The surface in question was a mostly helical stretch of a UspA-family nucleotide-binding protein from Methanonatronarchaeia, where leucines and aromatic rings lay among charged side chains. A 73-residue minibinder covered it with two helices. All structures were predictions, and effects on binding were judged by a model's score for the interface, with nothing measured in the lab.

The target: MKVLAPVRYPILEQGRRTLIKAKEIALENEAELVILYVNLFQDGDDIKKIELRREVERLIDGYPAQYIIKEGFLVEEVILDEIVRQNPDLVVLGKNQESKWKRLLKSLIKTEANRYFPNVEKYIKDRADTEIIVVD

The starting binder: GFPPGMRMSQEELARTRAFFQQAIWDAGQEHKRLIKAGASEKAIQEAKDNLDMAEDGSSEFLIFRLKQEAADQ

Predicted complex (target, then binder):
């Protein structure tokens, strides 16, 4: 079993809860945990990678994880691309609307994505056997 | 946003994606330039708003592209 947990800097309270939930699920299922750090080209900030990893390691109590760094121009696009690449069994996402990514994800969680993204869930399901869990 | 029923060729999709990526990059560089130059809070905020707008446009294009790809399957 493989769990994908995207992370952005800075890690806010909902990001913390999301990571803790991802670790809890991974621990309960003896799952592989993949932490996806999204690095946006327009931000240009690279000096926080080691501190971010250490912060995440504390939040997940040192649970073994792969830390993957991916670059792009949009968080939601980077995450979608990685879901297709990794084919995780679960993706654990925050419900907070602090980023545009969460608006896209609301569509996925509300099934058919009928308000904004009617076919995004189908797009993911056609390319990966992935379940999405949203954390408050 | 994008008109209902609109479709793009693969070439048009690539050009539109490149357009938004360039817009995000340019806005991001201007925002960083103003911060580095010590510009006013107002100028820095306006540059941030422009960056946010470019990202919003690119996000709307992503939605459009995914809808078209799903419809083609």
């Amino acid at each position: 079993m493989k769990v994908l947990a995207p992370v952005r800097y800075p890690i806010l309270e909902q990001g913390r809860r999301t990571l803790i939930k991802a670790k809890e699920i991974a621990l309960e299922n003896e799952a592989e945990l993949v932490i996806l750090y999204v690095n946006l080209f327009q931000d240009g900030d690279d000096i926080k990678k080691i501190e971010l990893r250490r912060e995440v390691e504390r939040l997940i109590d040192g649970y073994p994880a792969q830390y993957i760094i991916k670059e792009g121009f949009l968080v939601e696009e980077v995450i979608l691309d990685e879901i297709v690449r990794q084919n995780p069994d679960l993706v654990v996402l925050g419900k907070n609307q602090e980023s545009k990514w969460k608006r896209l994800l609301k569509s996925l969680i509300k099934t058919e994505a009928n308000r904004y993204f009617p076919n995004v869930e189908k797009y993911i399901k056609d390319r990966a056997d992935t379940e999405i869990i949203v954390v408050d | 946003g994008f008109p209902p029923g609109m479709r793009m060729s693969q070439e048009e999709l690539a050009r539109t994606r490149a357009f938004f990526q360039q817009a995000i990059w340019d806005a991001g560089q201007e925002h960083k330039r103003l911060i580095k130059a010590g510009a006013s809070e107002k100028a820095i905020q306006e540059a941030k708003d422009n960056l946010d707008m470019a990202e919003d446009g690119s996000s709307e294009f992503l939605i459009f592209r995914l809808k078209q790809e799903a419809a083609d399957q």

In the starting model, binder helix 1 lay against target F41, Q42 and F73, while helix 2 ran past target L74 and E76 toward Y123. Binder arginines R17 and R65 both formed salt bridges with target E77. Each mutant was built on the best design so far, the current lead, and compared with it. All mutations were in the binder.

The first mutant combined E55→H, D56→G, S58→D and A70→Y in helix 2, and was far inferior by the score. E55 had hydrogen-bonded to target Q42 and S58 had rested on target L74, while D56 and A70 contributed little contact. The mutant could not be placed on the target with confidence. A charge beside a leucine or a helix-loosening glycine might have hurt, but the four changes could not be separated.

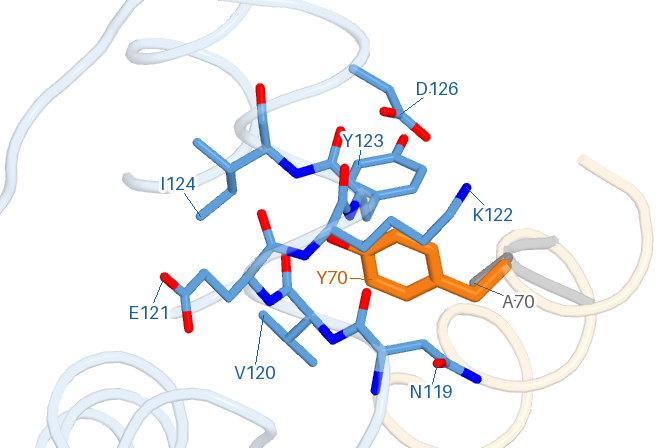
A70→Y overlaid on the earlier pose near target N119, V120 and Y123, with the old side chain gray, the new one orange and target residues blue. Throughout, dashed lines are the polar contacts of just the one model drawn; the discussion ignores those that don't recur across predictions.

S59→K, also in helix 2, was disfavored by the calculation. The serine had hydrogen-bonded to target E76. Lysine made a salt bridge with that glutamate and lay against target L74, but it also brought its positive charge close to target R103. Repulsion there may have outweighed the new pairing.

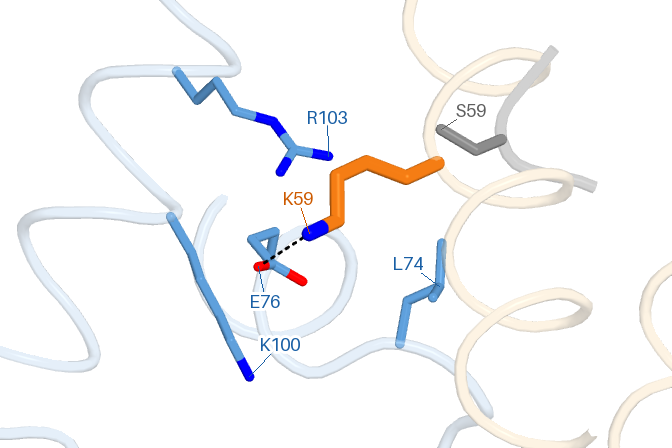
S59→K with target L74, E76, K100 and R103.

The pair E55→Q and A70→I was superior by the score and became the current lead. Glutamine gave up the hydrogen bond to target Q42 and only grazed its surroundings. Where alanine had just brushed target N119, isoleucine packed against target Y123, although binder E69 lost its hydrogen bond to that tyrosine. Added hydrophobic contact was a plausible benefit, but neither mutation was tested alone.

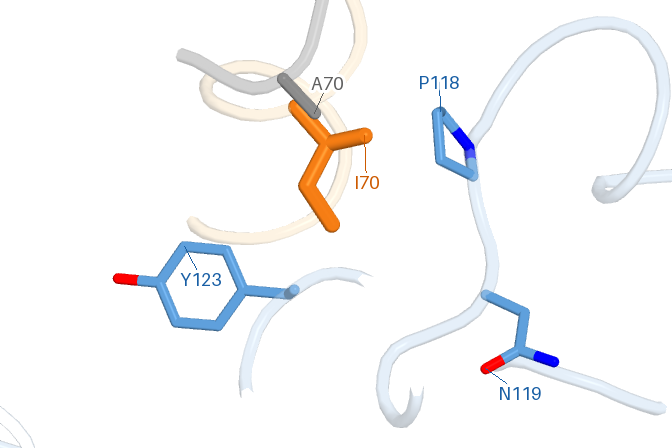
A70→I with target P118, N119 and Y123.

In helix 1, Q21→F with W25→F was strongly disfavored. Position 21 lay against target F73 both before and after. The tryptophan, however, had covered target F41 and Q42, and its smaller replacement contacted F73 instead. Both new rings thus met the same target residue, and leaving the F41 patch may have been the costly part.

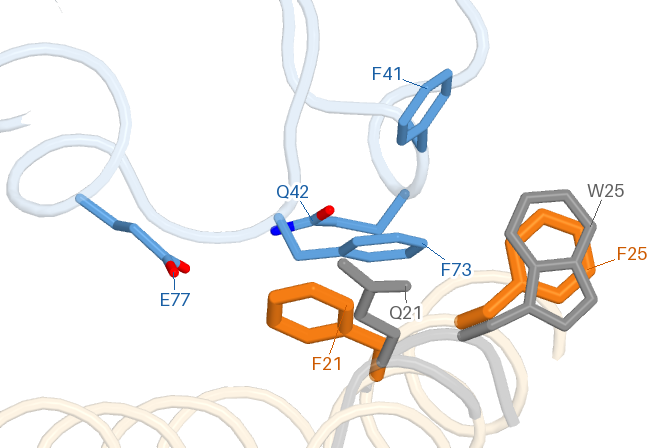
W25→F and Q21→F with target F41, Q42, F73 and E77.

The calculation favored S59→F, which was carried forward. In place of serine's hydrogen bond to target E76, the ring packed against target L74, E76, K100, R103 and L104. Charged side chains have hydrocarbon stems, and together with the leucines these apparently made a good seat for a large, neutral ring, without the repulsion lysine had faced. Elsewhere, binder L62 gained contact with E76, binder I70 reached target L108, and binder D56 switched its salt bridge from R103 to K100.

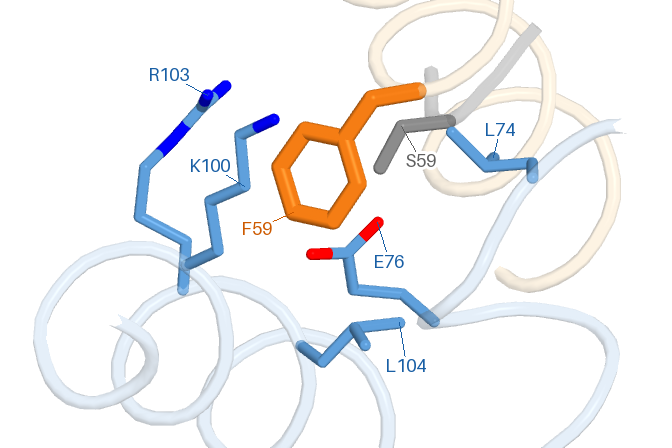
S59→F with target L74, E76, K100, R103 and L104.

A mutant carrying D56→Y, S58→G, F59→M and I70→M was inferior to this new lead by the score. Tyrosine gave up the salt bridge to target K100 and hardly reached target S107, while position 58 stayed at the fringe of target L74. M59 kept only target E76 and L104 from the ring's partners, and M70 kept target Y123 but lost L108 and K110. The pose shifted, and binder L62 came away from L74. Thinner packing was a likely cause, despite the restored hydrogen bond from binder E69 to Y123.

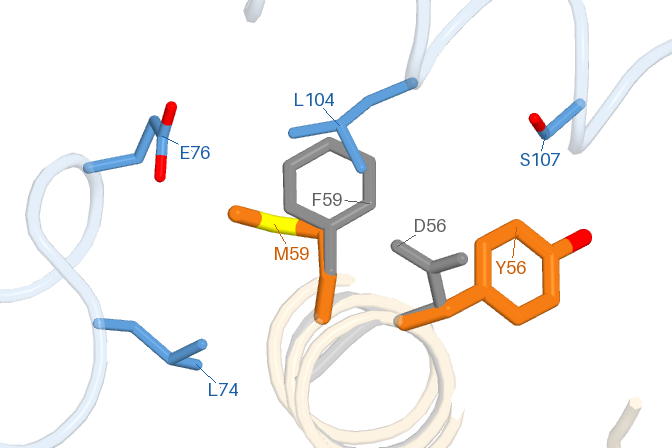
F59→M and D56→Y with target L74, E76, L104 and S107, the old binder overlaid on the new pose.

Q21→F, I63→E, R65→A and I70→W together were disfavored. F21 again met target F73. At helix 2 position 63, glutamate kept contact with target L104 and traded S107 for a salt bridge with R103, while A65 abandoned the bridge to target E77. Tryptophan touched target L108 and K122, where isoleucine had touched L108, K110 and Y123. Binder Q55 gained a hydrogen bond to target Q42, but the new polar contacts evidently did not cover the losses.

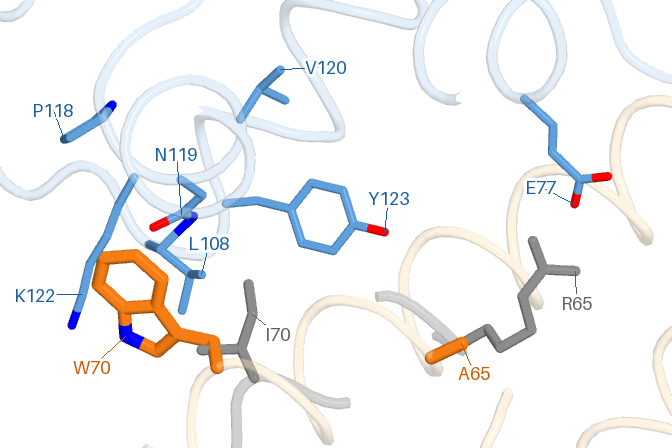
I70→W and R65→A with target E77, L108, K122 and Y123.

Next came Q55→E, F59→L, E60→A and I70→A, a combination inferior by the score. E55 recovered its hydrogen bond to target Q42 and paired with target K100, whereas A60 lost a salt bridge to target R103. Leucine held target L74, R103 and L104 but missed E76 and K100, and A70 retained only target Y123. Shrinking two hydrophobic side chains may have cost more than the glutamate returned.

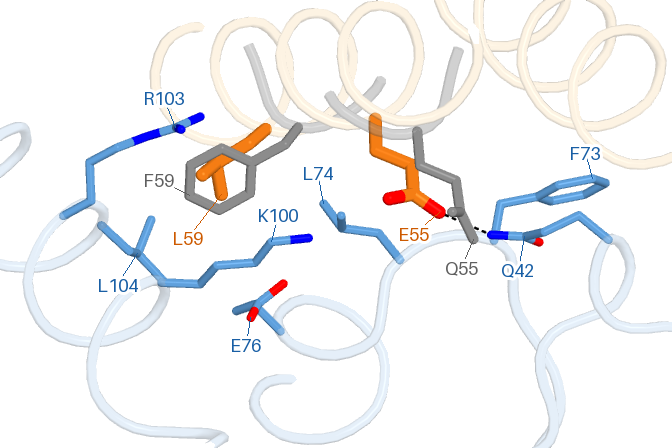
F59→L and Q55→E with target Q42, L74, E76, K100, R103 and L104.

I24→T, G28→A, E60→D and E69→M were favored as a set, and this mutant took over as the current lead. In helix 1, threonine stayed on target Q42 while releasing F73, and alanine packed against Q42, which glycine had only skimmed. In helix 2, D60 preserved the salt bridge to target R103, and position 69 remained peripheral. Binder Q29 now hydrogen-bonded to the backbone of target Q42, and binder K32 to that of Q42 and D43, though binder W25 lost F73 and binder D56 lost K100. Helix 1 seemed better seated, and alanine generally steadies a helix more than glycine does, but no single mutation could take the credit.

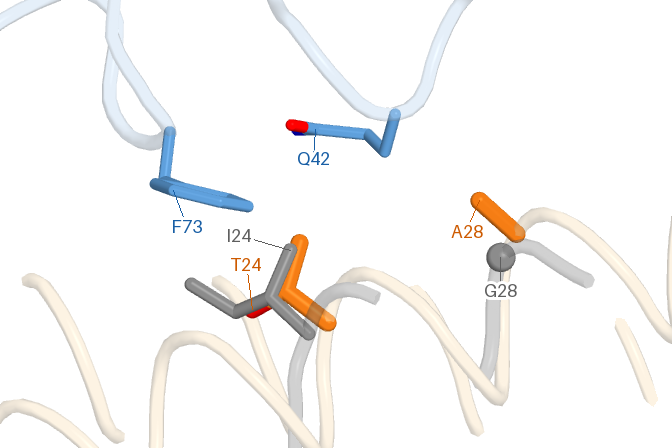
I24→T and G28→A with target Q42 and F73.

Q73→D, at the binder's C-terminus, left the score about level and was not kept. Aspartate lay against target N119 just as glutamine had, and binder I63 exchanged target S107 for R103. This loop position seemed to tolerate a charge.

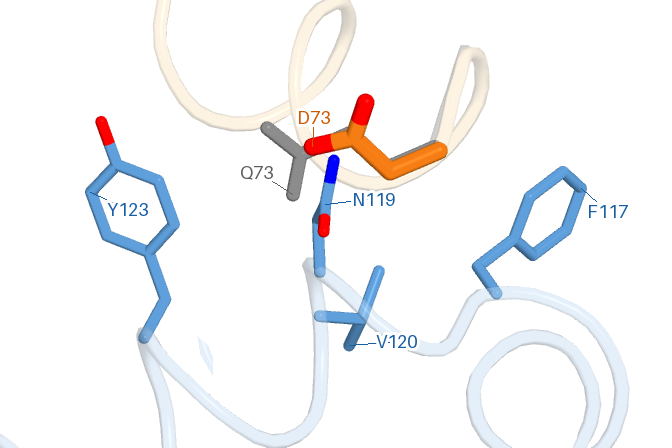
Binder Q73→D with target F117, N119, V120 and Y123.

The calculation heavily disfavored the combination of R17→K, K32→L, F59→D and A71→D. K17 maintained the salt bridge to target E77, and position 71 remained marginal. Leucine at 32, with no side-chain donor, lost the hydrogen bonds to the backbone of target Q42 and D43. D59 touched target L74 and paired with R103, but surrendered most of the ring's packing and sat near the like charge of E76. This mirrored lysine's predicament at 59: either charge found both a partner and a repelling neighbor. Binder L66 also lost target L80, so the damage may have had several sources.

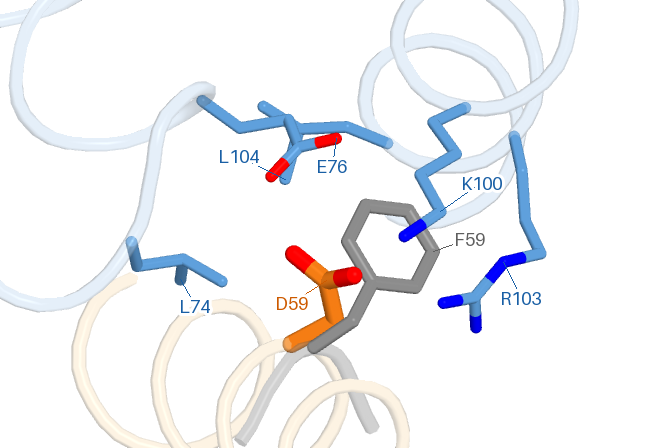
F59→D with target L74, E76, K100, R103 and L104.

L62→K alone was far inferior by the score. This helix 2 leucine had nestled against target L74, E76 and E77, and with lysine there the model found no reliable binding position. Two nearby glutamates might seem to invite a positive charge, but the result suggested that the site depended on close nonpolar packing.

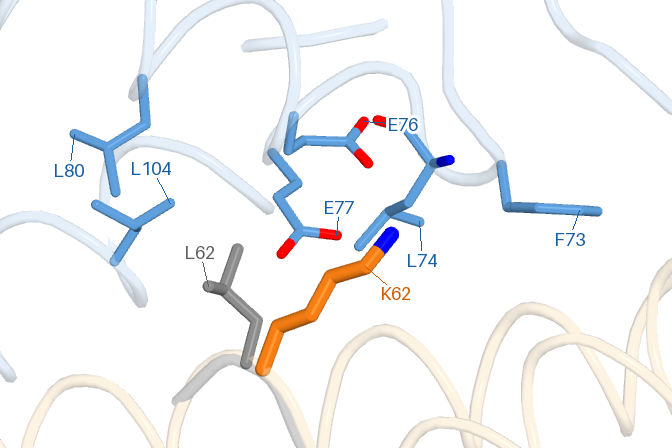
L62→K overlaid on the earlier pose, with target L74, E76, E77, L80 and L104.

Q55→N paired with F59→L was disfavored. The lead's Q55 had a hydrogen bond to the backbone of target F73, which the shorter asparagine did not make. Leucine kept target L74, E76, K100 and R103 but fell short of L104. Either loss could have mattered, although this was again a leucine covering less of the site than phenylalanine.

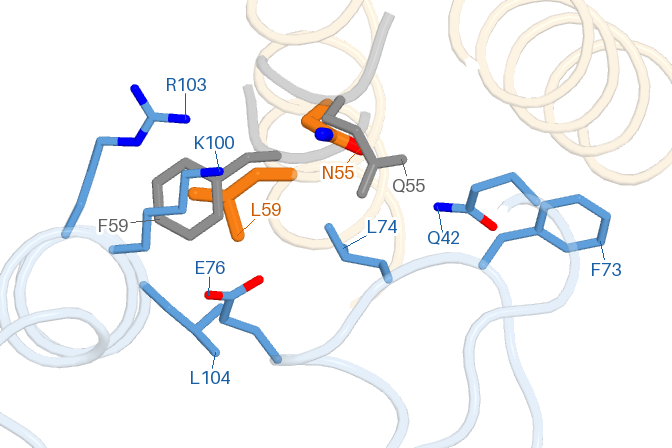
F59→L and Q55→N with target F73, L74, E76, K100, R103 and L104.

With T24→E, Q55→M, L62→M and Q73→M, the design was inferior by a wide margin. Position 24 moved from target Q42 to F73, M55 lost the backbone hydrogen bond, and binder M73 only brushed target N119. M62 kept target E77 and reached L104, but let go of L74 and E76. That altered fit was a reasonable suspect, though it was not isolated.

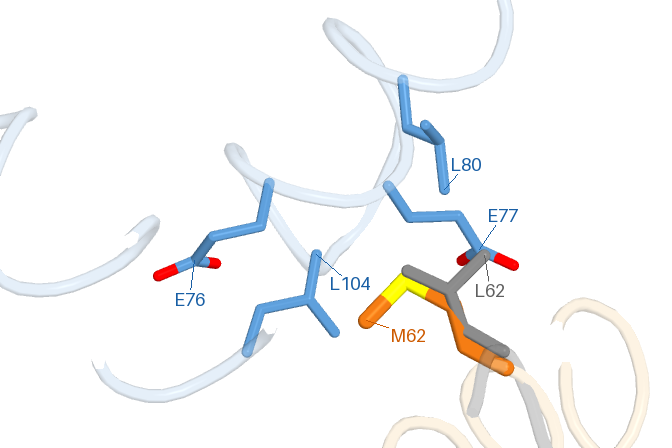
L62→M with target E76, E77, L80 and L104, the old binder overlaid on the new pose.

The calculation strongly disfavored L62→I. Isoleucine still met target L74 and E77 but lost E76. Binder Q55, S58 and I63 also lost their holds on target F73, L74 and S107, respectively, while binder T24 gained F73. Isoleucine matches leucine in size but branches closer to the backbone, so shape, and perhaps its weaker preference for helices, appeared to matter beyond hydrophobicity.

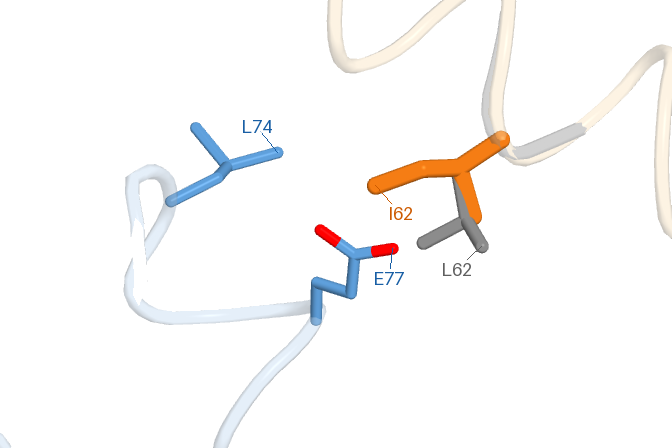
L62→I with target L74 and E77, the old binder overlaid on the new pose.

Q73→I was about even with the lead by the score and was not adopted. The binder's terminal residue moved from target N119 to A113 and F117, and binder I70 gained target I124. Binder Q55 lost its backbone hydrogen bond to target F73. These exchanges may have cancelled out, or simply counted for little.

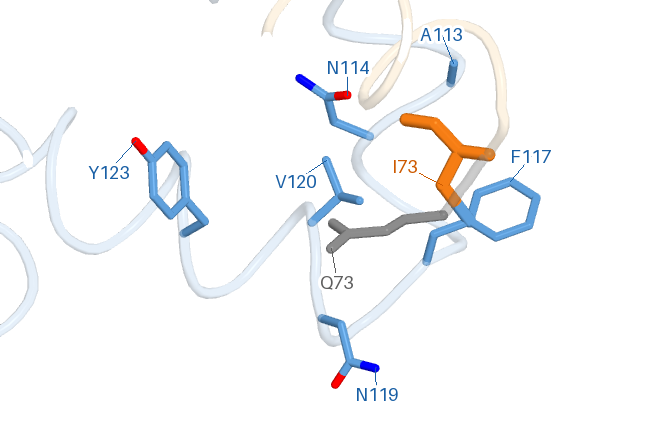
Binder Q73→I with target A113, F117, N119 and Y123.

The best design overall therefore carried I24→T, G28→A, E55→Q, S59→F, E60→D, E69→M and A70→I. It was far superior to the start by the score, and its interface was predicted with confidence.

Its sequence: GFPPGMRMSQEELARTRAFFQQATWDAAQEHKRLIKAGASEKAIQEAKDNLDMAQDGSFDFLIFRLKQMIADQ

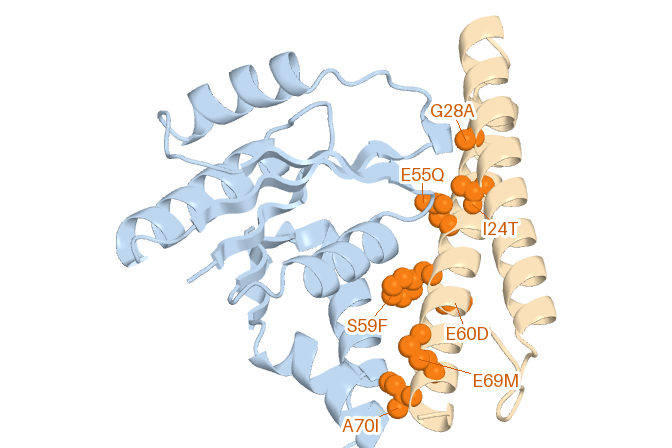
The final complex, with the target pale blue, the binder pale orange and side chains that differ from the start as orange spheres.

For this target, the predictions favored a closely fitted hydrophobic face on helix 2. The clearest preferences, backed by single mutations, were phenylalanine at binder position 59, spanning target L74, L104 and the stems of E76, K100 and R103, and leucine at 62, against target L74, E76 and E77. Binder I63, L66 and I70 extended that face over target L80, L104, L108 and V120, with the support for isoleucine at 70 coming only from combined mutations.

On helix 1, the favored design kept tryptophan at 25 over target F41, small side chains at 24 and 28 against target Q42, and hydrogen-bond donors at 29 and 32 for the target backbone. Salt bridges flanked the packing, from binder R17 and R65 to target E77 and from binder D60 to target R103, while the binder's terminal residue had room to vary. The calculations argued against charges at 59 or 62, against reshaping L62 even conservatively, and against giving up broad packing for an extra salt bridge.